# Designing a minibinder for a histidine triad nucleotide-binding protein

The target is a histidine triad nucleotide-binding protein from Candidatus Paceibacterota.

Target sequence: MANPAQSSQSAQSDQPTTKKTIFSKIVDGELPATVHYQDDDFMVIDDIQPAAPVHLLIISKRPYASLEEVPLDRVGFHSRLLQLARQMAAKLGIADNYKLVMNVGRQVQQVQHLHLHLLGGWRAKKTARQLDQETEAFVNRSQ

Starting binder sequence: SYNPFAKWTPKERQIMRDHLNGLLADADKKIAATKKIGSGKPELDYIAMLEHPKYKNNESLKLLQ

Predicted starting complex, target first:
């Protein structure tokens, strides 16, 4: 198989195709992280630049560039990702109020490695508008 | 005085510096390419999106020194 169109499209990556993403380096132990959970498919870590009192990243261990690279018939992957997000929210005591954010695509992801943001833990003193504004500012920064 | 990198080794710090510098360079390359396409609203909106995270990336670079 020489699929020149697919090879050419993957060659549009700004990074050499053999280089590991920063998240793969964390998965492989080359960089430290605070790990809350891991299994064969996922690792849950703290974001090092949190945008909320609780800010977790659920990252895929396989280096899918985005959600679009996960085969639609990958049994259980998509459901377990969302179940894990719920489990982490419950574990950290934020299950009553949190946001899930996933950026998909080269225009909106800085790092081409599937990850889901889990944000929460805001105090009751803030209004809902204030909480949305803080999260919107982070999401608009792409990451 | 919060520094998430304070206990990282020199090698780990260098890996992160290289990563962040790569993100900044990549953003600048995309911004330059987008300016060559045009200066209409779609191009300006995309440039603004590419500029947005540079502040946080530069903040992290300062903490990695």
């Amino acid at each position: 198989m020489a699929n020149p169109a697919q090879s050419s499209q993957s060659a549009q990556s700004d990074q050499p195709t053999t280089k590991k993403t920063i998240f793969s380096k964390i998965v492989d132990g080359e960089l430290p992280a605070t790990v809350h959970y891991q299994d064969d498919d996922f690792m849950v870590i703290d974001d090092i630049q949190p945008a909320a009192p609780v800010h977790l990243l659920i990252i895929s261990k396989r280096p899918y560039a985005s959600l679009e690279e996960v085969p639609l018939d990958r049994v259980g992957f998509h459901s377990r990702l969302l179940q894990l997000a719920r489990q982490m929210a419950a574990k950290l005591g934020i299950a009553d109020n949190y946001k899930l954010v996933m950026n998909v695509g080269r225009q909106v992801q800085q790092v081409q490695h599937l990850h889901l943001h889990l944000l929460g833990g805001w105090r009751a003193k803030k209004t809902a508008r204030q909480l949305d504004q803080e999260t919107e500012a982070f999401v608009n920064r792409s990451q | 005085s919060y520094n998430p990198f304070a206990k990282w080794t020199p090698k780990e710090r260098q890996i992160m510096r290289d990563h962040l510098n790569g993100l900044l360079a990549d953003a600048d390359k995309k911004i330059a390419a987008t300016k060559k396409i045009g200066s209409g609203k779609p191009e300006l909106d995309y440039i603004a999106m590419l500029e947005h995270p540079k502040y946080k990336n530069n903040e992290s670079l300062k903490l990695l020194q």

All structures and binding effects described here are computed predictions, not measurements.

## The binder's two helices

Does the H19L+Y46D variant bind better or worse than the starting design, our initial template? His19 in binder helix 1 packs against target Ile22, and Tyr46 in helix 2 against target Gln107.

Worse; predicted binding drops. Leu19 reaches target Ile22 and Lys25, but Asp46 finds no steady partner. The pose shifts, and binder Met49 and His52 also lose contacts. Losing the broad aromatic ring may matter, though the two mutations cannot be separated.

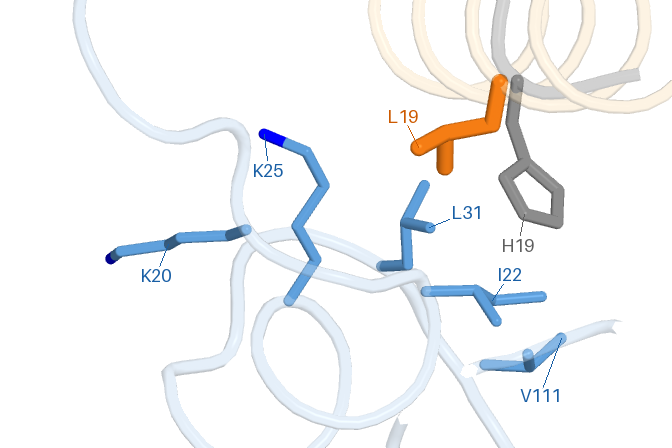
H19L near target Ile22, Lys25 and Leu31, with the old side chain gray, the new one orange and target residues blue. Only one of the repeated predictions is pictured each time, with dashes for its possible hydrogen bonds; the discussion ignores those that don't recur across predictions.

Is L23N+D26Q a favourable change? In binder helix 1, Leu23 rests against target Gln110, while Asp26 has no steady contact.

No, it is predicted to be highly unfavourable. The variant has no reliable bound pose. Replacing leucine with a polar amide may remove useful packing, but D26Q could contribute too.

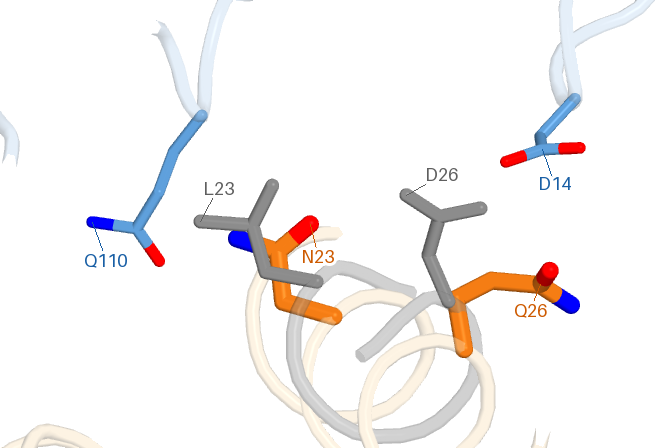
L23N+D26Q laid onto the template's pose, near target Asp14 and Gln110.

True or false: K30F+M49Q would boost affinity? Binder Lys30, in helix 1, only grazes target Arg106, and Met49, in helix 2, packs against target Val108.

False; predicted affinity falls sharply. The binder cannot be placed with confidence, so there are no new contacts to explain the result. The starting design remains the template.

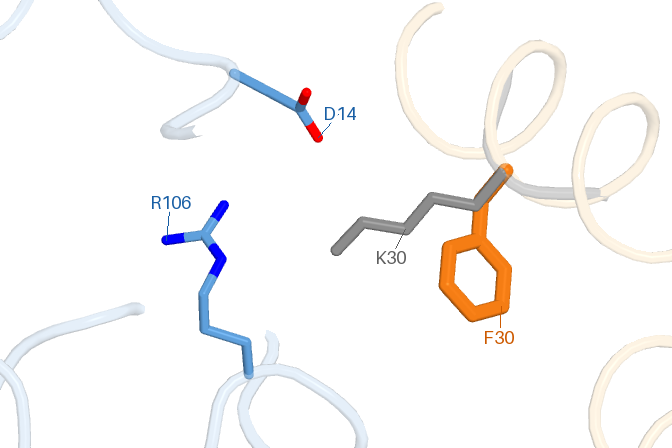
K30F laid onto the template's pose, near target Asp14 and Arg106.

## Around the target loop from Arg106 to Gln110

What consequence does P53Q have for binding? Pro53 sits in binder helix 2, against target Gln110 and Arg141.

Predicted binding becomes stronger, and this variant becomes the template. Gln53 keeps the contact with target Gln110. As the pose shifts, binder Met16 gains target Ile48, and binder Lys56 no longer lies close to the like charge of target Arg141. In exchange, binder Ile15 leaves target Lys25, and binder His52 loses a hydrogen bond to the target backbone. Glutamine suits a helix better than proline does and may let the binder settle more comfortably.

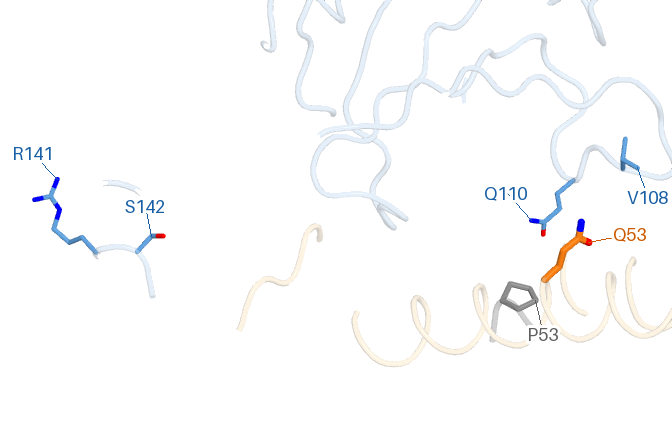
P53Q beside target Val108, Gln110, Arg141 and Ser142.

How would K30Y change the interaction? In the new template, binder Lys30 donates a hydrogen bond to the backbone of target Arg106.

It is predicted to weaken it greatly, leaving no dependable pose. Lysine's flexible chain can bring an amino group to a backbone carbonyl, which a rigid tyrosine probably cannot reach in the same way.

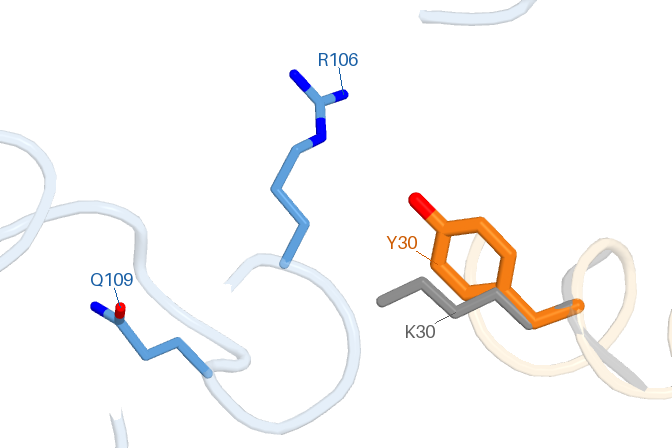
K30Y laid onto the template's pose, near target Arg106 and Gln109.

Would K29R+K30I bind better or worse than the template? Binder Lys29 has no steady target contact, while neighbouring Lys30 makes that bond to target Arg106.

Much worse, by prediction, and the placement is again uncertain. Isoleucine's side chain cannot form a hydrogen bond, which fits a role for Lys30, although K29R is not tested alone.

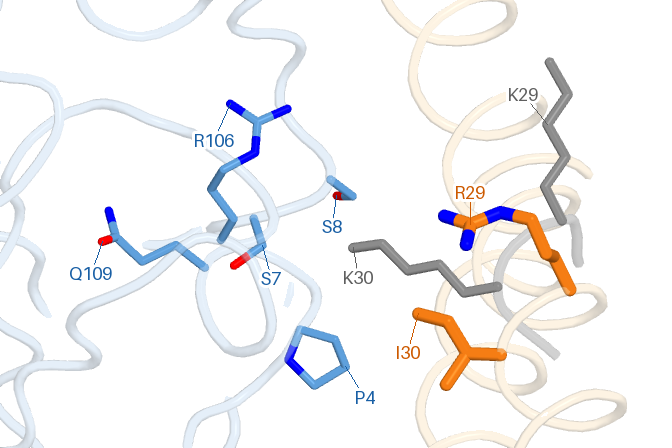
K29R+K30I near target Arg106, Gln109, Pro4, Ser7 and Ser8.

Could L20M+N57F be a favourable change? Leu20 in binder helix 1 has no steady contact, and Asn57 in helix 2 hydrogen-bonds to target Gln110.

No, the prediction is strongly unfavourable. Met20 still has no steady partner, and Phe57 merely packs against target Gln110. In the shifted pose, binder Ile15 regains target Lys25, but binder Met16 and Lys56 lose their packing with target Ile48 and Gln49, respectively. The lost hydrogen bond is a plausible cause, with L20M's share unknown.

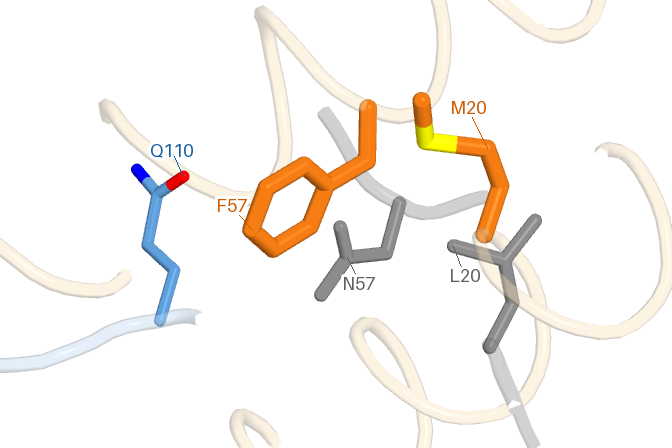
L20M+N57F, shown with target Gln110.

True or false: F5L+Q53T would raise affinity? Phe5, in the binder's N-terminal loop, packs against target Ile48, and binder Gln53 against target Gln110.

False; computed affinity drops steeply, and no trustworthy pose emerges. Leucine offers less surface than phenylalanine, and threonine is shorter and less suited to a helix than glutamine. Either change could be responsible.

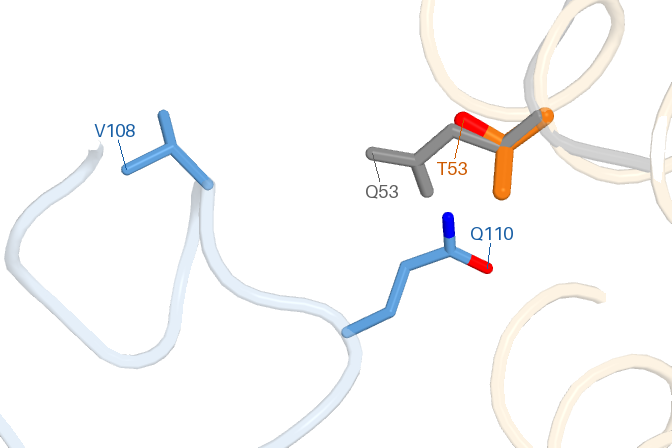
Q53T laid onto the template's pose, near target Val108 and Gln110.

## The patch at target Ile22, Leu31 and Pro32

What does W8M do to binding? Trp8, in the binder's N-terminal loop, covers target Leu31 and Pro32.

Modelled binding becomes weaker. Met8 touches only Pro32, the pose moves, and binder Met16 loses target Ile48. A wide indole ring apparently spans this nonpolar patch better than a narrow chain does.

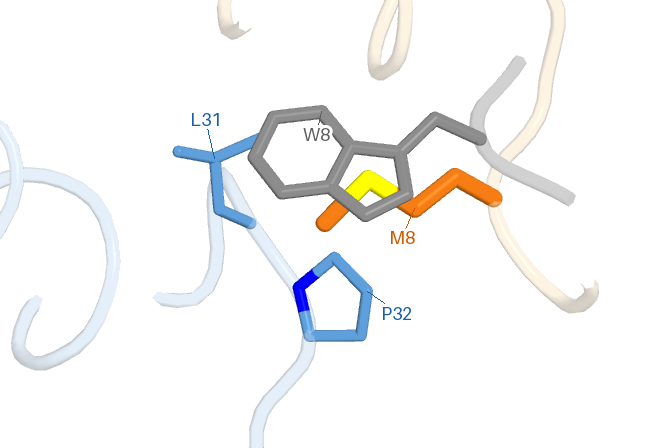
W8M beside target Leu31 and Pro32.

How would M16V affect the interaction? Met16 in binder helix 1 bridges target Ile22 and Ile48.

It is expected to weaken it substantially. Val16 loses both isoleucines and meets target Leu31 instead, while the shifted pose brings binder Trp8 onto target Ile48. Valine is nonpolar but probably too short to make the bridge.

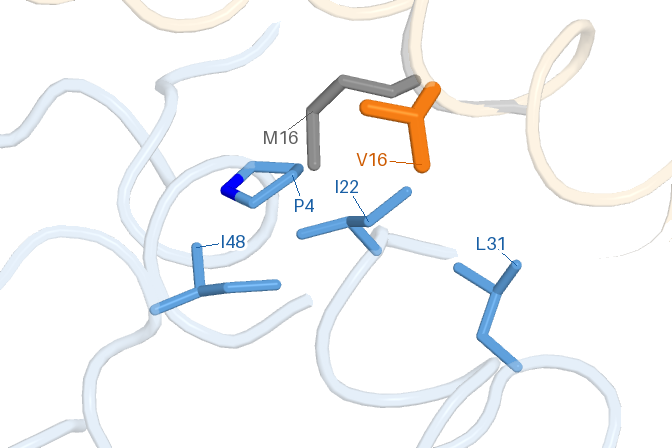
M16V among target Ile22, Leu31 and Ile48.

Does E12Q+D18E bind better or worse than the template? In binder helix 1, Glu12 packs against target Leu31 and Pro32, and Asp18 has no steady contact.

Better; predicted binding improves, and both mutations pass into the template. The pose shifts, yet Gln12 keeps the same partners and Glu18 still has none, so the contacts do not explain the gain. A neutral amide may sit more easily on a nonpolar patch, or glutamate may stabilize the helix better than aspartate. Neither mutation can claim the credit alone.

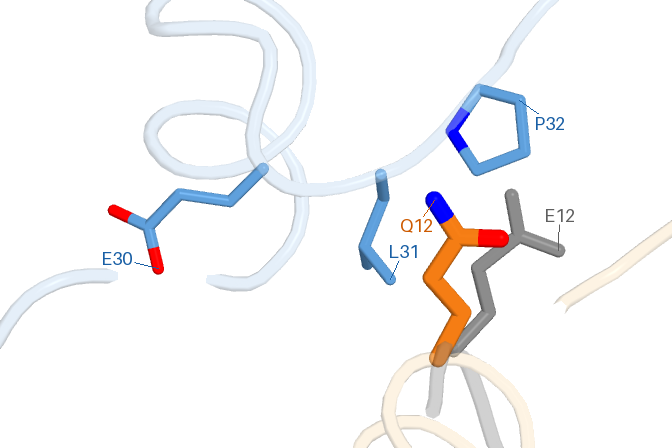
E12Q beside target Glu30, Leu31 and Pro32.

Is Q12I a favourable mutation? Binder Gln12 now lies against target Leu31 and Pro32.

No, it is predicted to be unfavourable. Ile12 touches both residues, but the pose changes and binder Trp8 loses target Leu31. The branched side chain may crowd the tryptophan, suggesting that shape matters more here than added hydrophobicity.

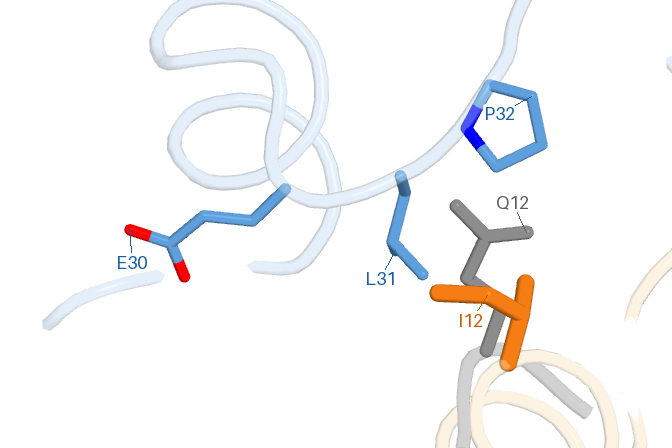
Q12I beside target Glu30, Leu31 and Pro32.

## Polar contacts at target Arg106 and Gln49

True or false: K30Y would boost affinity in the template that now carries E12Q+D18E? Binder Lys30 still hydrogen-bonds to the backbone of target Arg106.

False; predicted affinity goes down, though less severely than before. This time Tyr30 packs against target Arg106 and Gln107 in a shifted pose. That packing seems not to make up for the hydrogen bond.

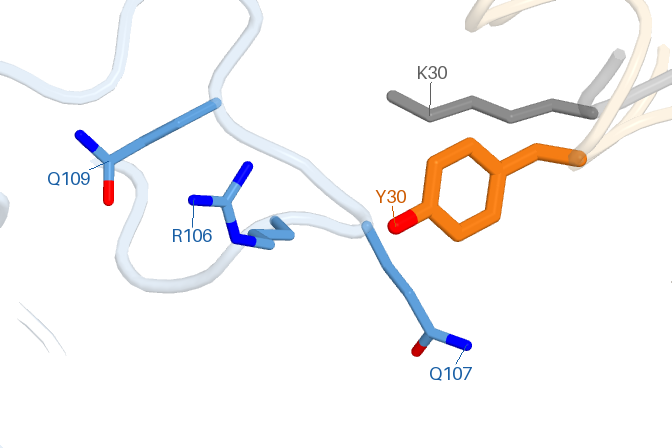
K30Y near target Arg106, Gln107 and Gln109.

What consequence does L23A+S60R have? Binder Leu23 packs against target Gln110, and Ser60 in binder helix 2 hydrogen-bonds to target Gln49.

Predicted binding becomes far weaker. Ala23 hardly reaches target Gln110, and Arg60 packs against target Gln49 without the hydrogen bond. Binder Asn57 and the backbone of binder Lys56 also lose their bonds to Gln49. Bulky arginine may disrupt this network, though the lost leucine packing could matter as well.

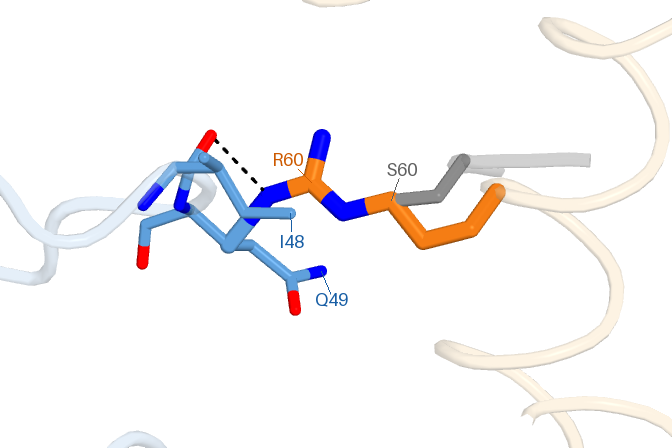
S60R beside target Ile48 and Gln49.

## Binder helix 1 and the target surface around Lys25

How would I15E change the interaction? Binder Ile15 packs against target Leu31.

It is predicted to weaken it. Glu15 forms a salt bridge with target Lys25, but the pose shifts and the Leu31 contact goes. An exposed ion pair competes with water and may be worth less than the nonpolar packing it replaces.

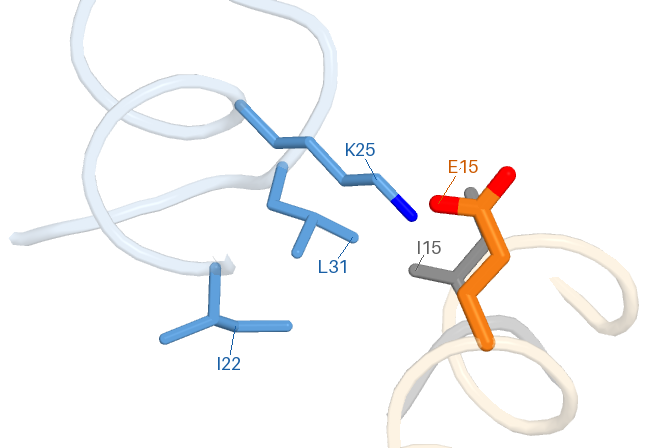
I15E among target Ile22, Lys25 and Leu31.

Would M16R bind better or worse than the template? Binder Met16 still spans target Ile22 and Ile48.

Far worse; modelled binding drops heavily. Arg16 only brushes the two isoleucines. In the altered pose, binder Trp8 picks up target Ile48, and binder Asn57 loses its bond to target Gln49. Arginine has length, but its charge likely suits this site poorly. Together with M16V, this suggests a need for both reach and nonpolar character.

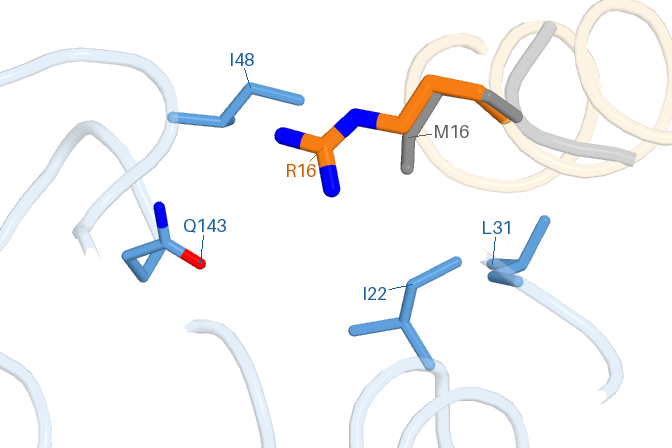
M16R among target Ile22, Leu31, Ile48 and Gln143.

## The whole interface

The best design carries E12Q+D18E+P53Q. It is predicted to bind far better than the starting design, and its interface is modelled with confidence.

Final binder sequence: SYNPFAKWTPKQRQIMREHLNGLLADADKKIAATKKIGSGKPELDYIAMLEHQKYKNNESLKLLQ

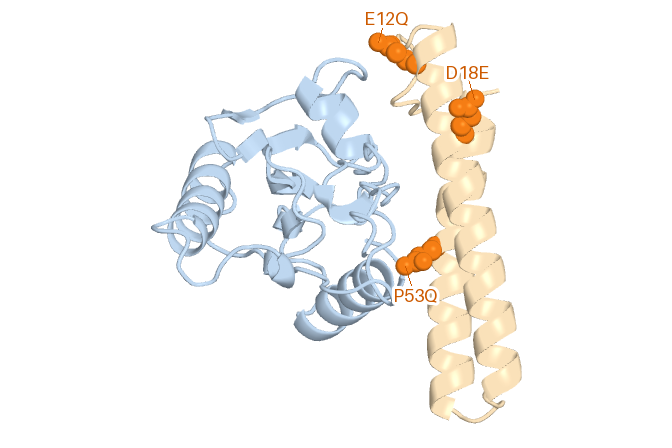
The final complex, with the target pale blue, the binder pale orange and side chains that differ from the start as orange spheres.

What does this target want from a binder? The predictions favor nonpolar cover for target Ile22, Leu31, Pro32 and Ile48. On the binder, that means a broad aromatic ring at position 8, a hydrophobic side chain at 15 and a long, uncharged one such as methionine at 16. Glutamine at 12, paired with Glu18, does best among the options tried. Binder Phe5, His19, Leu23, Tyr46 and Met49 also pack against the target, but their mutations are tested only in pairs.

On the polar side, the predictions favor binder Lys30 for the backbone of target Arg106, and glutamine over proline at binder position 53. In the final model, Gln53 packs against target Gln110, Arg141 and Ser142 and hydrogen-bonds to the Arg141 backbone. Small polar side chains appear to suit binder positions 57 and 60, where Asn57 bonds to target Gln49 and Gln110, and Ser60 to Gln49.

The predictions argue against shortening the nonpolar anchors, putting charge at binder positions 15 or 16, placing branched isoleucine at 12, and trading hydrogen bonds for bulk.